Engineer: The target is the tail tube protein of an unclassified Caudoviricetes phage.

Target sequence: MTNTIKHFKCGDTEYPLAFTMNVIEKIQDKYGSYEKWGDMTDSKKQEPNIGALKFGITEMINEGIDIENENLETKREFLKAKQVGRLITELGIKRLADEVQETVIESTKNNEEEKNV

Starting nanobody, numbered sequentially along the chain: QVQLQESGGGLVQAGSSLRLACAATGSISNIIYMGWYRQAPGKQRGMVAIILPFLFDKYADSVKGRFTISRDNAKNTVYLQMNSLKPEDTATYYCHAVQFTLEDGKLELYAYWGQGTQVTVSS

Predicted starting complex, target first:
Amino acid sequence: MTNTIKHFKCGDTEYPLAFTMNVIEKIQDKYGSYEKWGDMTDSKKQEPNIGALKFGITEMINEGIDIENENLETKREFLKAKQVGRLITELGIKRLADEVQETVIESTKNNEEEKNV
Amino acid sequence: QVQLQESGGGLVQAGSSLRLACAATGSISNIIYMGWYRQAPGKQRGMVAIILPFLFDKYADSVKGRFTISRDNAKNTVYLQMNSLKPEDTATYYCHAVQFTLEDGKLELYAYWGQGTQVTVSS
Repeated sequence: MTNTIKHFKCGDTEYPLAFTMNVIEKIQDKYGSYEKWGDMTDSKKQEPNIGALKFGITEMINEGIDIENENLETKREFLKAKQVGRLITELGIKRLADEVQETVIESTKNNEEEKNV
Repeated sequence: QVQLQESGGGLVQAGSSLRLACAATGSISNIIYMGWYRQAPGKQRGMVAIILPFLFDKYADSVKGRFTISRDNAKNTVYLQMNSLKPEDTATYYCHAVQFTLEDGKLELYAYWGQGTQVTVSS
């Protein structure tokens, strides 16, 4: 998995997103499996769980912050869940979902072809 | 570790419908997403529709409102319902999956592709 980082703006502030094994691990630790988290965030069968949506977004933003901090003298603080909730309110969930989904897809393109049978 | 088998392609006239199926077999746990890509001769392979966790299925703009992606209750088969087909939909359609799995002591994301199924739409 690569350090593909996507950025989005909210007001004057730019936020990173990254999808790595660290994000998948956090999801597994909290929800038991990636699949269970997927079921909770799926809008087609039931109302998506807001906490699960926020958790995924928060971990992806904070992974991006952590990666970028490697090159910064003054480290950026991680976002708390409430701050992410406010981003969702400000931007709307559809736009933020597009950003998240593109980040996941782009992360897999960097591993494309090496494991295809 | 995952094998993907497409079916349902064919030759149809414009305005017709087709339903593609993609059966996943093998070690199929921890699929990150599944979906459909297509490639016409001389073009790059492009996304058509993907089922991801996180709210919404994702569609290419050119197929929105005409194509619907779905997964059956077994979660081992993904379908693409293609309505109001146009000649520009002519392509080889590939099933695609990304899996999070452990192989040879390494926990990584792996991309898999089916062999493809031809869809030809005549005017």

Analyst: All structures and outcomes here are computed predictions, not measurements.

Engineer: Do the binder edits Ile32 to Leu and Glu108 to Leu improve recognition of the target?

Analyst: Yes, predicted recognition improves. In CDR1, Leu32 keeps isoleucine's packing against target Phe19 and Tyr34 and adds a backbone hydrogen bond to Tyr34. In CDR3, Glu108 only grazes target Met21, and Leu108 finds no steady partner. Leucine may fit the aromatic patch better, but neither edit is isolated. Both enter the current lead.

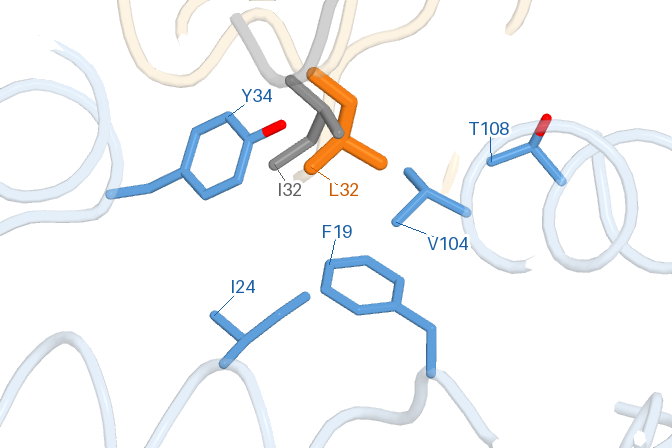
Ile32 to Leu near target Phe19 and Tyr34, with the old side chain gray, the new one orange and target residues blue. Dashes in these pictures mark polar contacts in a single prediction; the text goes by what most predictions agree on, which may be fewer bonds.

Engineer: Characterise the effect of Ile51 to Gln with Phe100 to Leu.

Analyst: Unfavourable: predicted binding suffers. Ile51 in CDR2 rests against target Lys44, which the polar glutamine hardly reaches. In CDR3, Leu100 keeps target Ile24 but trades phenylalanine's contact with Tyr34 for Met21. Either loss could matter.

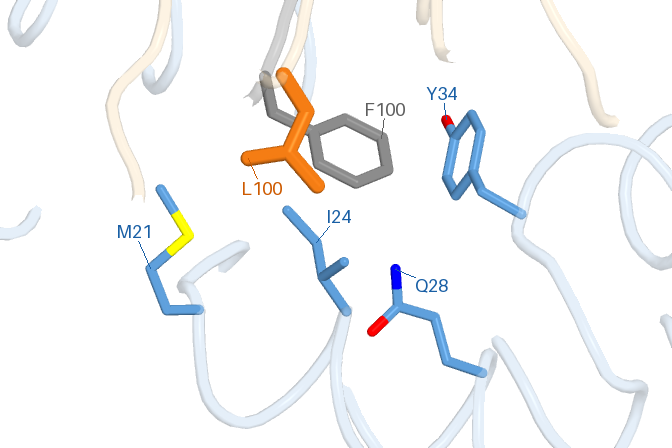
Phe100 to Leu beside target Met21, Ile24 and Tyr34.

Engineer: Does Leu109 to Ile retain, exceed or fall short of the current lead's binding?

Analyst: It retains it in the prediction. Both CDR3 side chains lie against target Thr108, with a backbone hydrogen bond to Glu113. Isoleucine also reaches target Asn111 and Glu112, without evident benefit, so Leu109 stays.

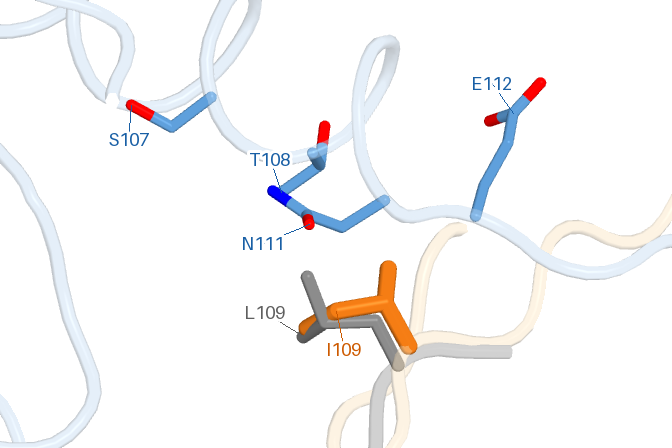
Leu109 to Ile near target Thr108, Asn111 and Glu112.

Engineer: I'm deciding whether to order Ile31 to Met with Leu52 to Tyr. Better or worse than the current lead?

Analyst: Much worse; predicted binding drops sharply. Position 31 only brushes target Tyr34 and Glu35 either way. Tyr52 keeps leucine's contacts with target Lys44 and Gln101, adding Ile105 and a hydrogen bond to Gln101's backbone. However, binder Lys58 loses its salt bridge to target Asp98, and binder Phe54 leaves target Val104. The larger ring may crowd its CDR2 neighbours.

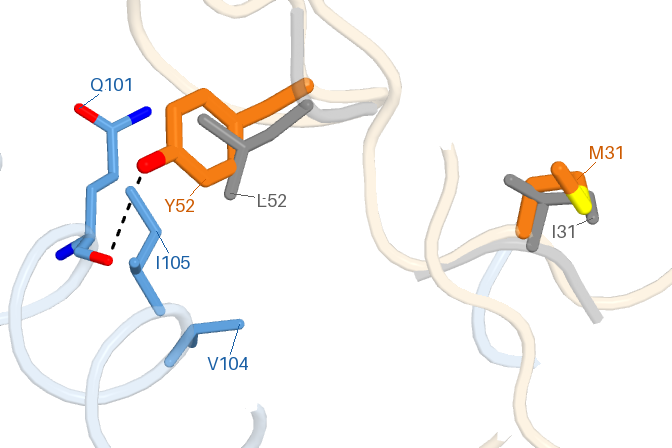
Leu52 to Tyr, from the variant with Ile31 to Met, near target Gln101 and Ile105.

Engineer: Does Asp57 to Asn improve recognition?

Analyst: Yes, the model favors it. This CDR2 residue still sits against target Lys44, although the salt bridge disappears. The contacts don't explain the gain; perhaps a neutral amide costs less to shield from water than a carboxylate. Asn57 joins the current lead.

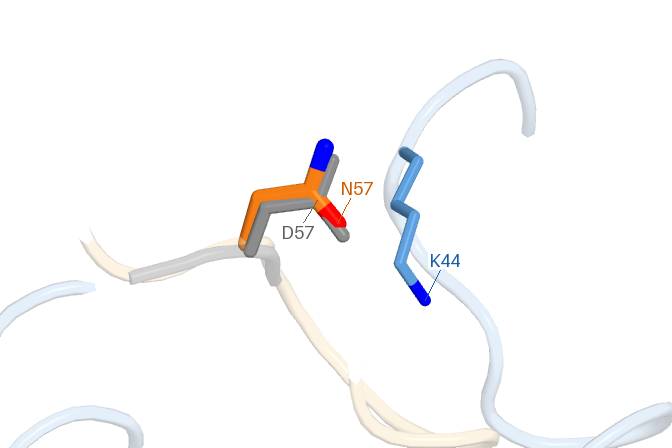
Asp57 to Asn beside target Lys44.

Engineer: What is the effect of Tyr33 to Ser with Leu52 to His?

Analyst: Strongly unfavourable in the prediction, and the binder can no longer be placed reliably. In the current lead, Tyr33 covers target Ile105 and Thr108 and hydrogen-bonds to Thr108, while Leu52 meets target Lys44 and Gln101. Serine is probably too short to replace the ring, and histidine is more polar than leucine, but their effects can't be separated.

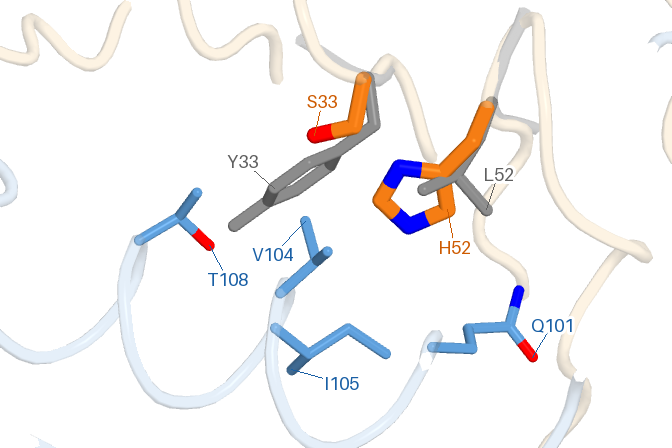
Leu52 to His and Tyr33 to Ser, with target Gln101, Ile105 and Thr108.

Engineer: Does Phe56 to Met match, exceed or fall short of the current lead?

Analyst: It is predicted to fall short. Methionine keeps the packing against target Lys94 and Ala97 and the backbone hydrogen bond to Gln101, but loses Ser43. Next door, binder Leu55 slips off target Val100. A flat, rigid ring probably supports this part of CDR2 better than a flexible chain.

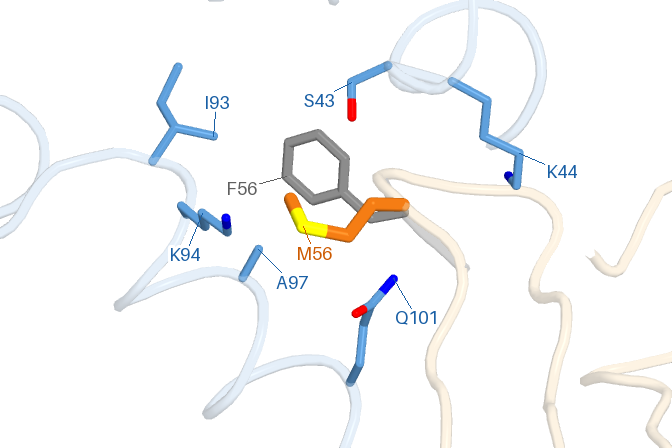
Phe56 to Met among target Ser43, Lys94, Ala97 and Gln101.

Engineer: Would Leu102 to Ile with Ala111 to His be a better or worse order?

Analyst: Better; predicted binding improves. Position 102 stays at the fringe, near target Met21. Ala111 offers only a backbone hydrogen bond to target Asn116. His111 nestles against target Thr108 and Glu114, hydrogen-bonds to Glu114 and the Thr108 backbone, and pairs backbone to backbone with Lys115 and Val117. A ring that both packs and hydrogen-bonds plausibly anchors CDR3 along this strand, though its effect isn't isolated. Both edits carry forward.

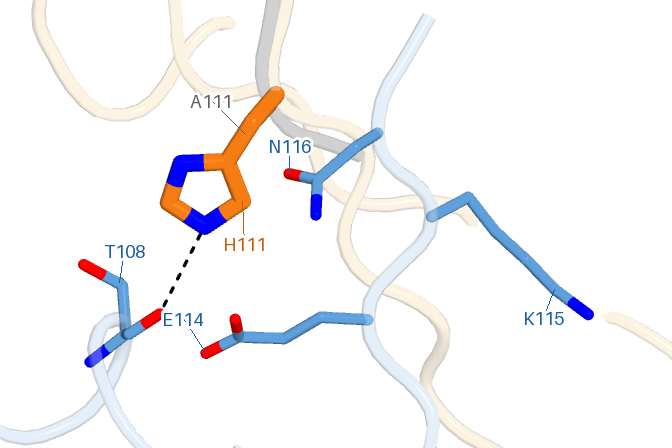
Ala111 to His beside target Thr108, Glu114, Lys115 and Asn116.

Engineer: Do Phe54 to Tyr and Lys58 to Val improve recognition?

Analyst: No, predicted recognition worsens greatly. Tyr54 stays on target Tyr34 and Trp37 and gains a hydrogen bond to Tyr34, but shifts from Gln101 and Val104 toward Gly38, Thr41 and Lys44. Val58 touches only target Gln101, giving up lysine's salt bridges to Asp98 and Glu102. Losing the positive charge beside that acidic helix is a likely cost, and the new hydroxyl may be another.

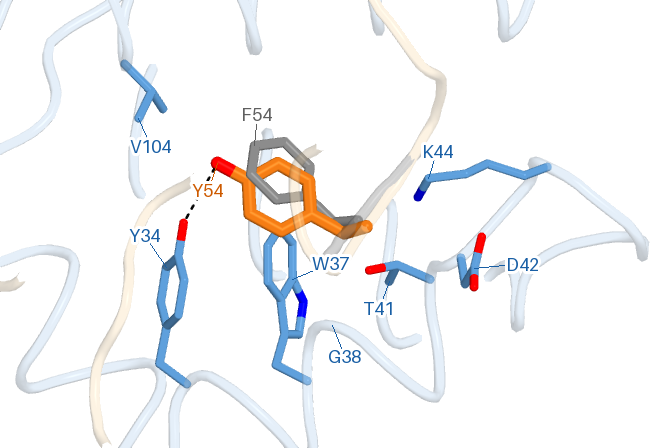
Phe54 to Tyr among target Tyr34, Trp37, Gly38, Thr41 and Val104.

Engineer: Characterise Ile50 to Lys with Asn57 to Lys.

Analyst: Very unfavourable: computed binding falls steeply. Lys50 still meets target Ile105, but brings a charge to a hydrophobic contact. Lys57 leaves target Lys44, possibly through repulsion, and only skims Gln101. Binder Ile51 and Leu52 also lose hold of Lys44.

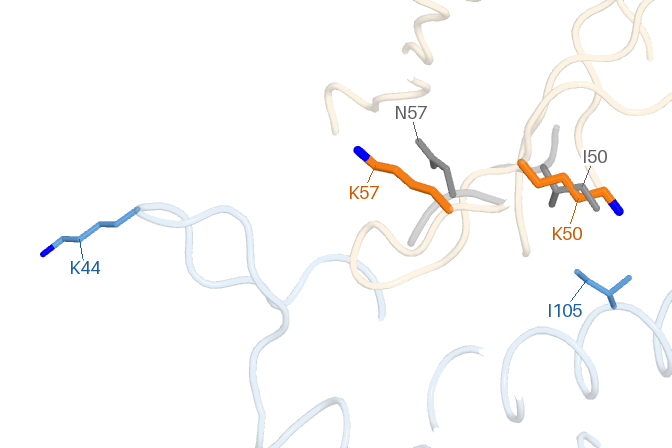
Ile50 to Lys and Asn57 to Lys, with target Lys44 and Ile105.

Engineer: Where does Pro53 to Trp with Asn57 to Phe stand against the current lead?

Analyst: It is predicted to fall far short. Trp53 extends proline's contact with target Tyr34 to Trp37 and Gly38, while Phe57 abandons target Lys44 for Lys94 and Gln101. The binder shifts on the target, and its Phe54 loses target Tyr34. The added bulk, or the loss of proline's rigidity, may reshape CDR2.

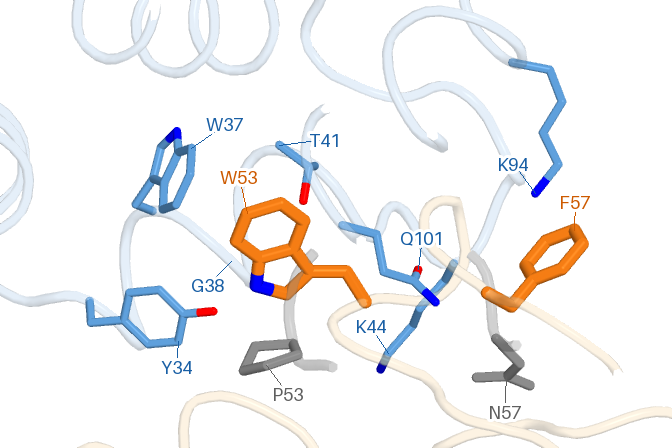
Pro53 to Trp and Asn57 to Phe, with target Tyr34, Trp37, Lys44 and Lys94.

Engineer: If I order Ile50 to Met with Ile51 to Val, should I expect better or worse binding?

Analyst: Worse, according to the model. Met50 maintains the contact with target Ile105, but the shorter Val51 no longer reaches target Lys44. Binder Leu52 loses its hydrogen bond to Lys44 too. Shape seems to matter here even when both residues stay hydrophobic.

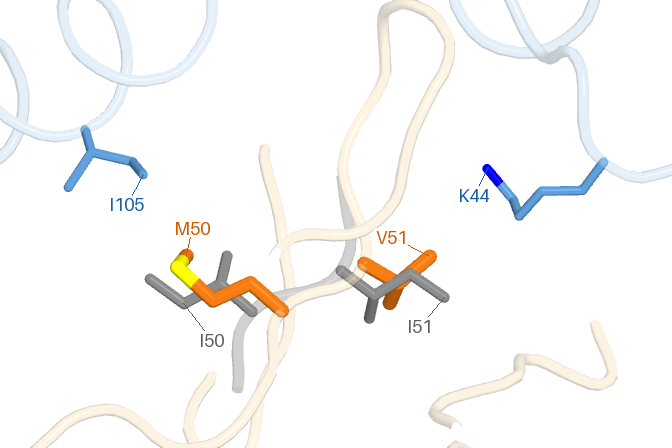
Ile50 to Met and Ile51 to Val, with target Lys44 and Ile105.

Engineer: Do Ile50 to Thr and Gly105 to Leu improve recognition?

Analyst: No, predicted recognition is far poorer. The smaller, polar Thr50 all but loses target Ile105. In CDR3, binder Gly105 grazes target Met21, and leucine there makes no lasting contact. Lost hydrophobic packing could be responsible, as could restricting a loop where glycine allows a tight turn.

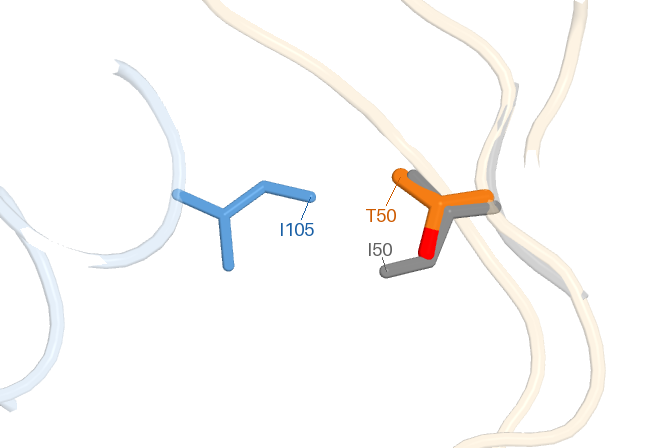
Ile50 to Thr beside target Ile105.

Engineer: What effect does Leu55 to Phe have?

Analyst: Neutral: predicted binding is essentially unaltered. Both residues form backbone hydrogen bonds with target Thr41, Ser43 and Lys44, and sit against Leu53, Ala97, Val100 and Gln101. The ring also reaches target Trp37, Thr41 and Ile57, so the pocket appears to accept either hydrophobic side chain. Leu55 stays.

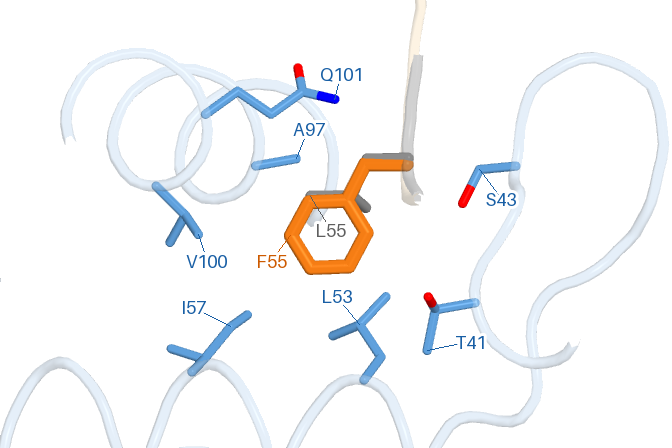
Leu55 to Phe among target Thr41, Leu53, Ile57, Ala97 and Val100.

Engineer: Does Leu109 to Phe with Tyr110 to Asp retain, exceed or fall short of the current lead's binding?

Analyst: It falls short in the prediction. In the current lead, Leu109 touches target Met1, Thr108 and Glu114 and pairs with the Lys115 backbone. Phe109 keeps Thr108 but turns toward Phe19 and Ser107, losing that pairing. Asp110 scarcely meets target Lys115 despite their opposite charges, whereas tyrosine lies against it. Together they seem to loosen CDR3's grip on the strand.

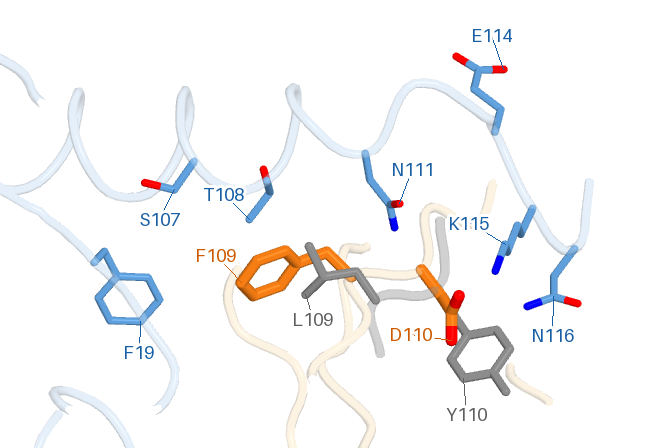
Leu109 to Phe and Tyr110 to Asp near target Phe19, Thr108, Glu114 and Lys115.

Engineer: Is Asn57 to Pro with Tyr112 to His a better or worse one to order?

Analyst: Far worse, as modelled. Pro57 still touches target Lys44, but binder Leu55 loses its backbone pairing with that residue, perhaps because proline constrains the loop. His112 gives up tyrosine's packing against target Val117. Either edit could contribute.

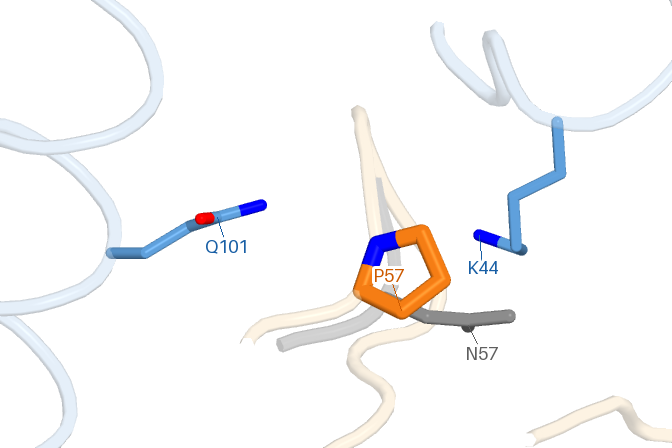
Asn57 to Pro near target Lys44 and Gln101.

Engineer: Do Gly105 to Ile and Tyr112 to Ser improve recognition?

Analyst: No, predicted recognition worsens. The binder's new Ile105 loses glycine's glancing contact with target Met21, and Ser112 loses target Val117. Farther away, binder Leu32 and Leu52 lose their hydrogen bonds to target Tyr34 and Lys44. This echoes the earlier substitutions at these positions, though neither is ever changed alone.

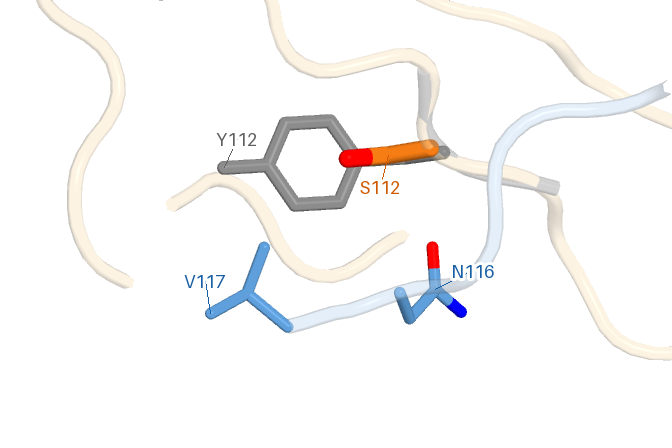
Tyr112 to Ser near target Asn116 and Val117.

Engineer: Which design is best overall?

Analyst: The current lead, combining Ile32 to Leu, Asp57 to Asn, Leu102 to Ile, Glu108 to Leu and Ala111 to His. It is predicted to bind far better than the starting nanobody, with a confidently modelled interface.

Final sequence: QVQLQESGGGLVQAGSSLRLACAATGSISNILYMGWYRQAPGKQRGMVAIILPFLFNKYADSVKGRFTISRDNAKNTVYLQMNSLKPEDTATYYCHAVQFTIEDGKLLLYHYWGQGTQVTVSS

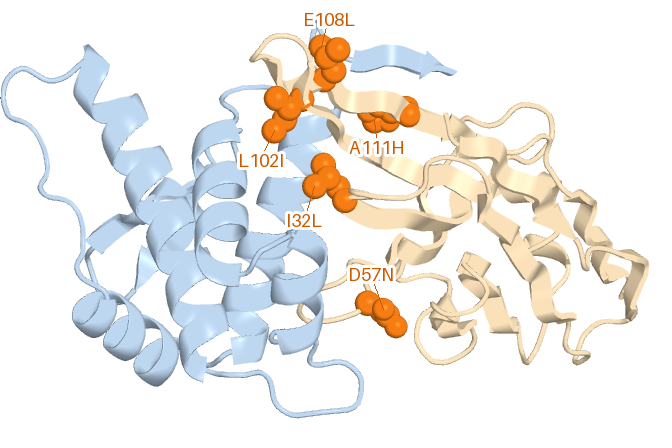
The whole final complex, with the target pale blue, the binder pale orange and side chains that differ from the start as orange spheres.

Engineer: What does this target want from a binder?

Analyst: The predictions favor a largely hydrophobic CDR2 set between the target's helices and bonded to the backbone of its Thr41 to Lys44 loop. On the binder, that means isoleucines at 50 and 51, Leu52, Pro53, phenylalanines at 54 and 56, and leucine or phenylalanine at 55. Neutral Asn57 suits target Lys44, while positive Lys58 complements target Asp98 and Glu102.

In CDR1, they favor Leu32 against the target's aromatic patch and Tyr33 on its Ile105 and Thr108. In CDR3, they favor Phe100 against target Ile24 and Tyr34, then an aliphatic residue at 109, Tyr110, the hydrogen-bonding His111 and Tyr112 along the target's C-terminal strand.

They disfavor methionine at 56 and, less certainly because those edits come in pairs, polar residues at 50 and 51, rings at 52, extra bulk at 53, lysine, phenylalanine or proline at 57, and replacing Lys58, Gly105 or the contacting tyrosines. Added contacts alone do not ensure better predicted binding, especially when neighbouring residues lose theirs.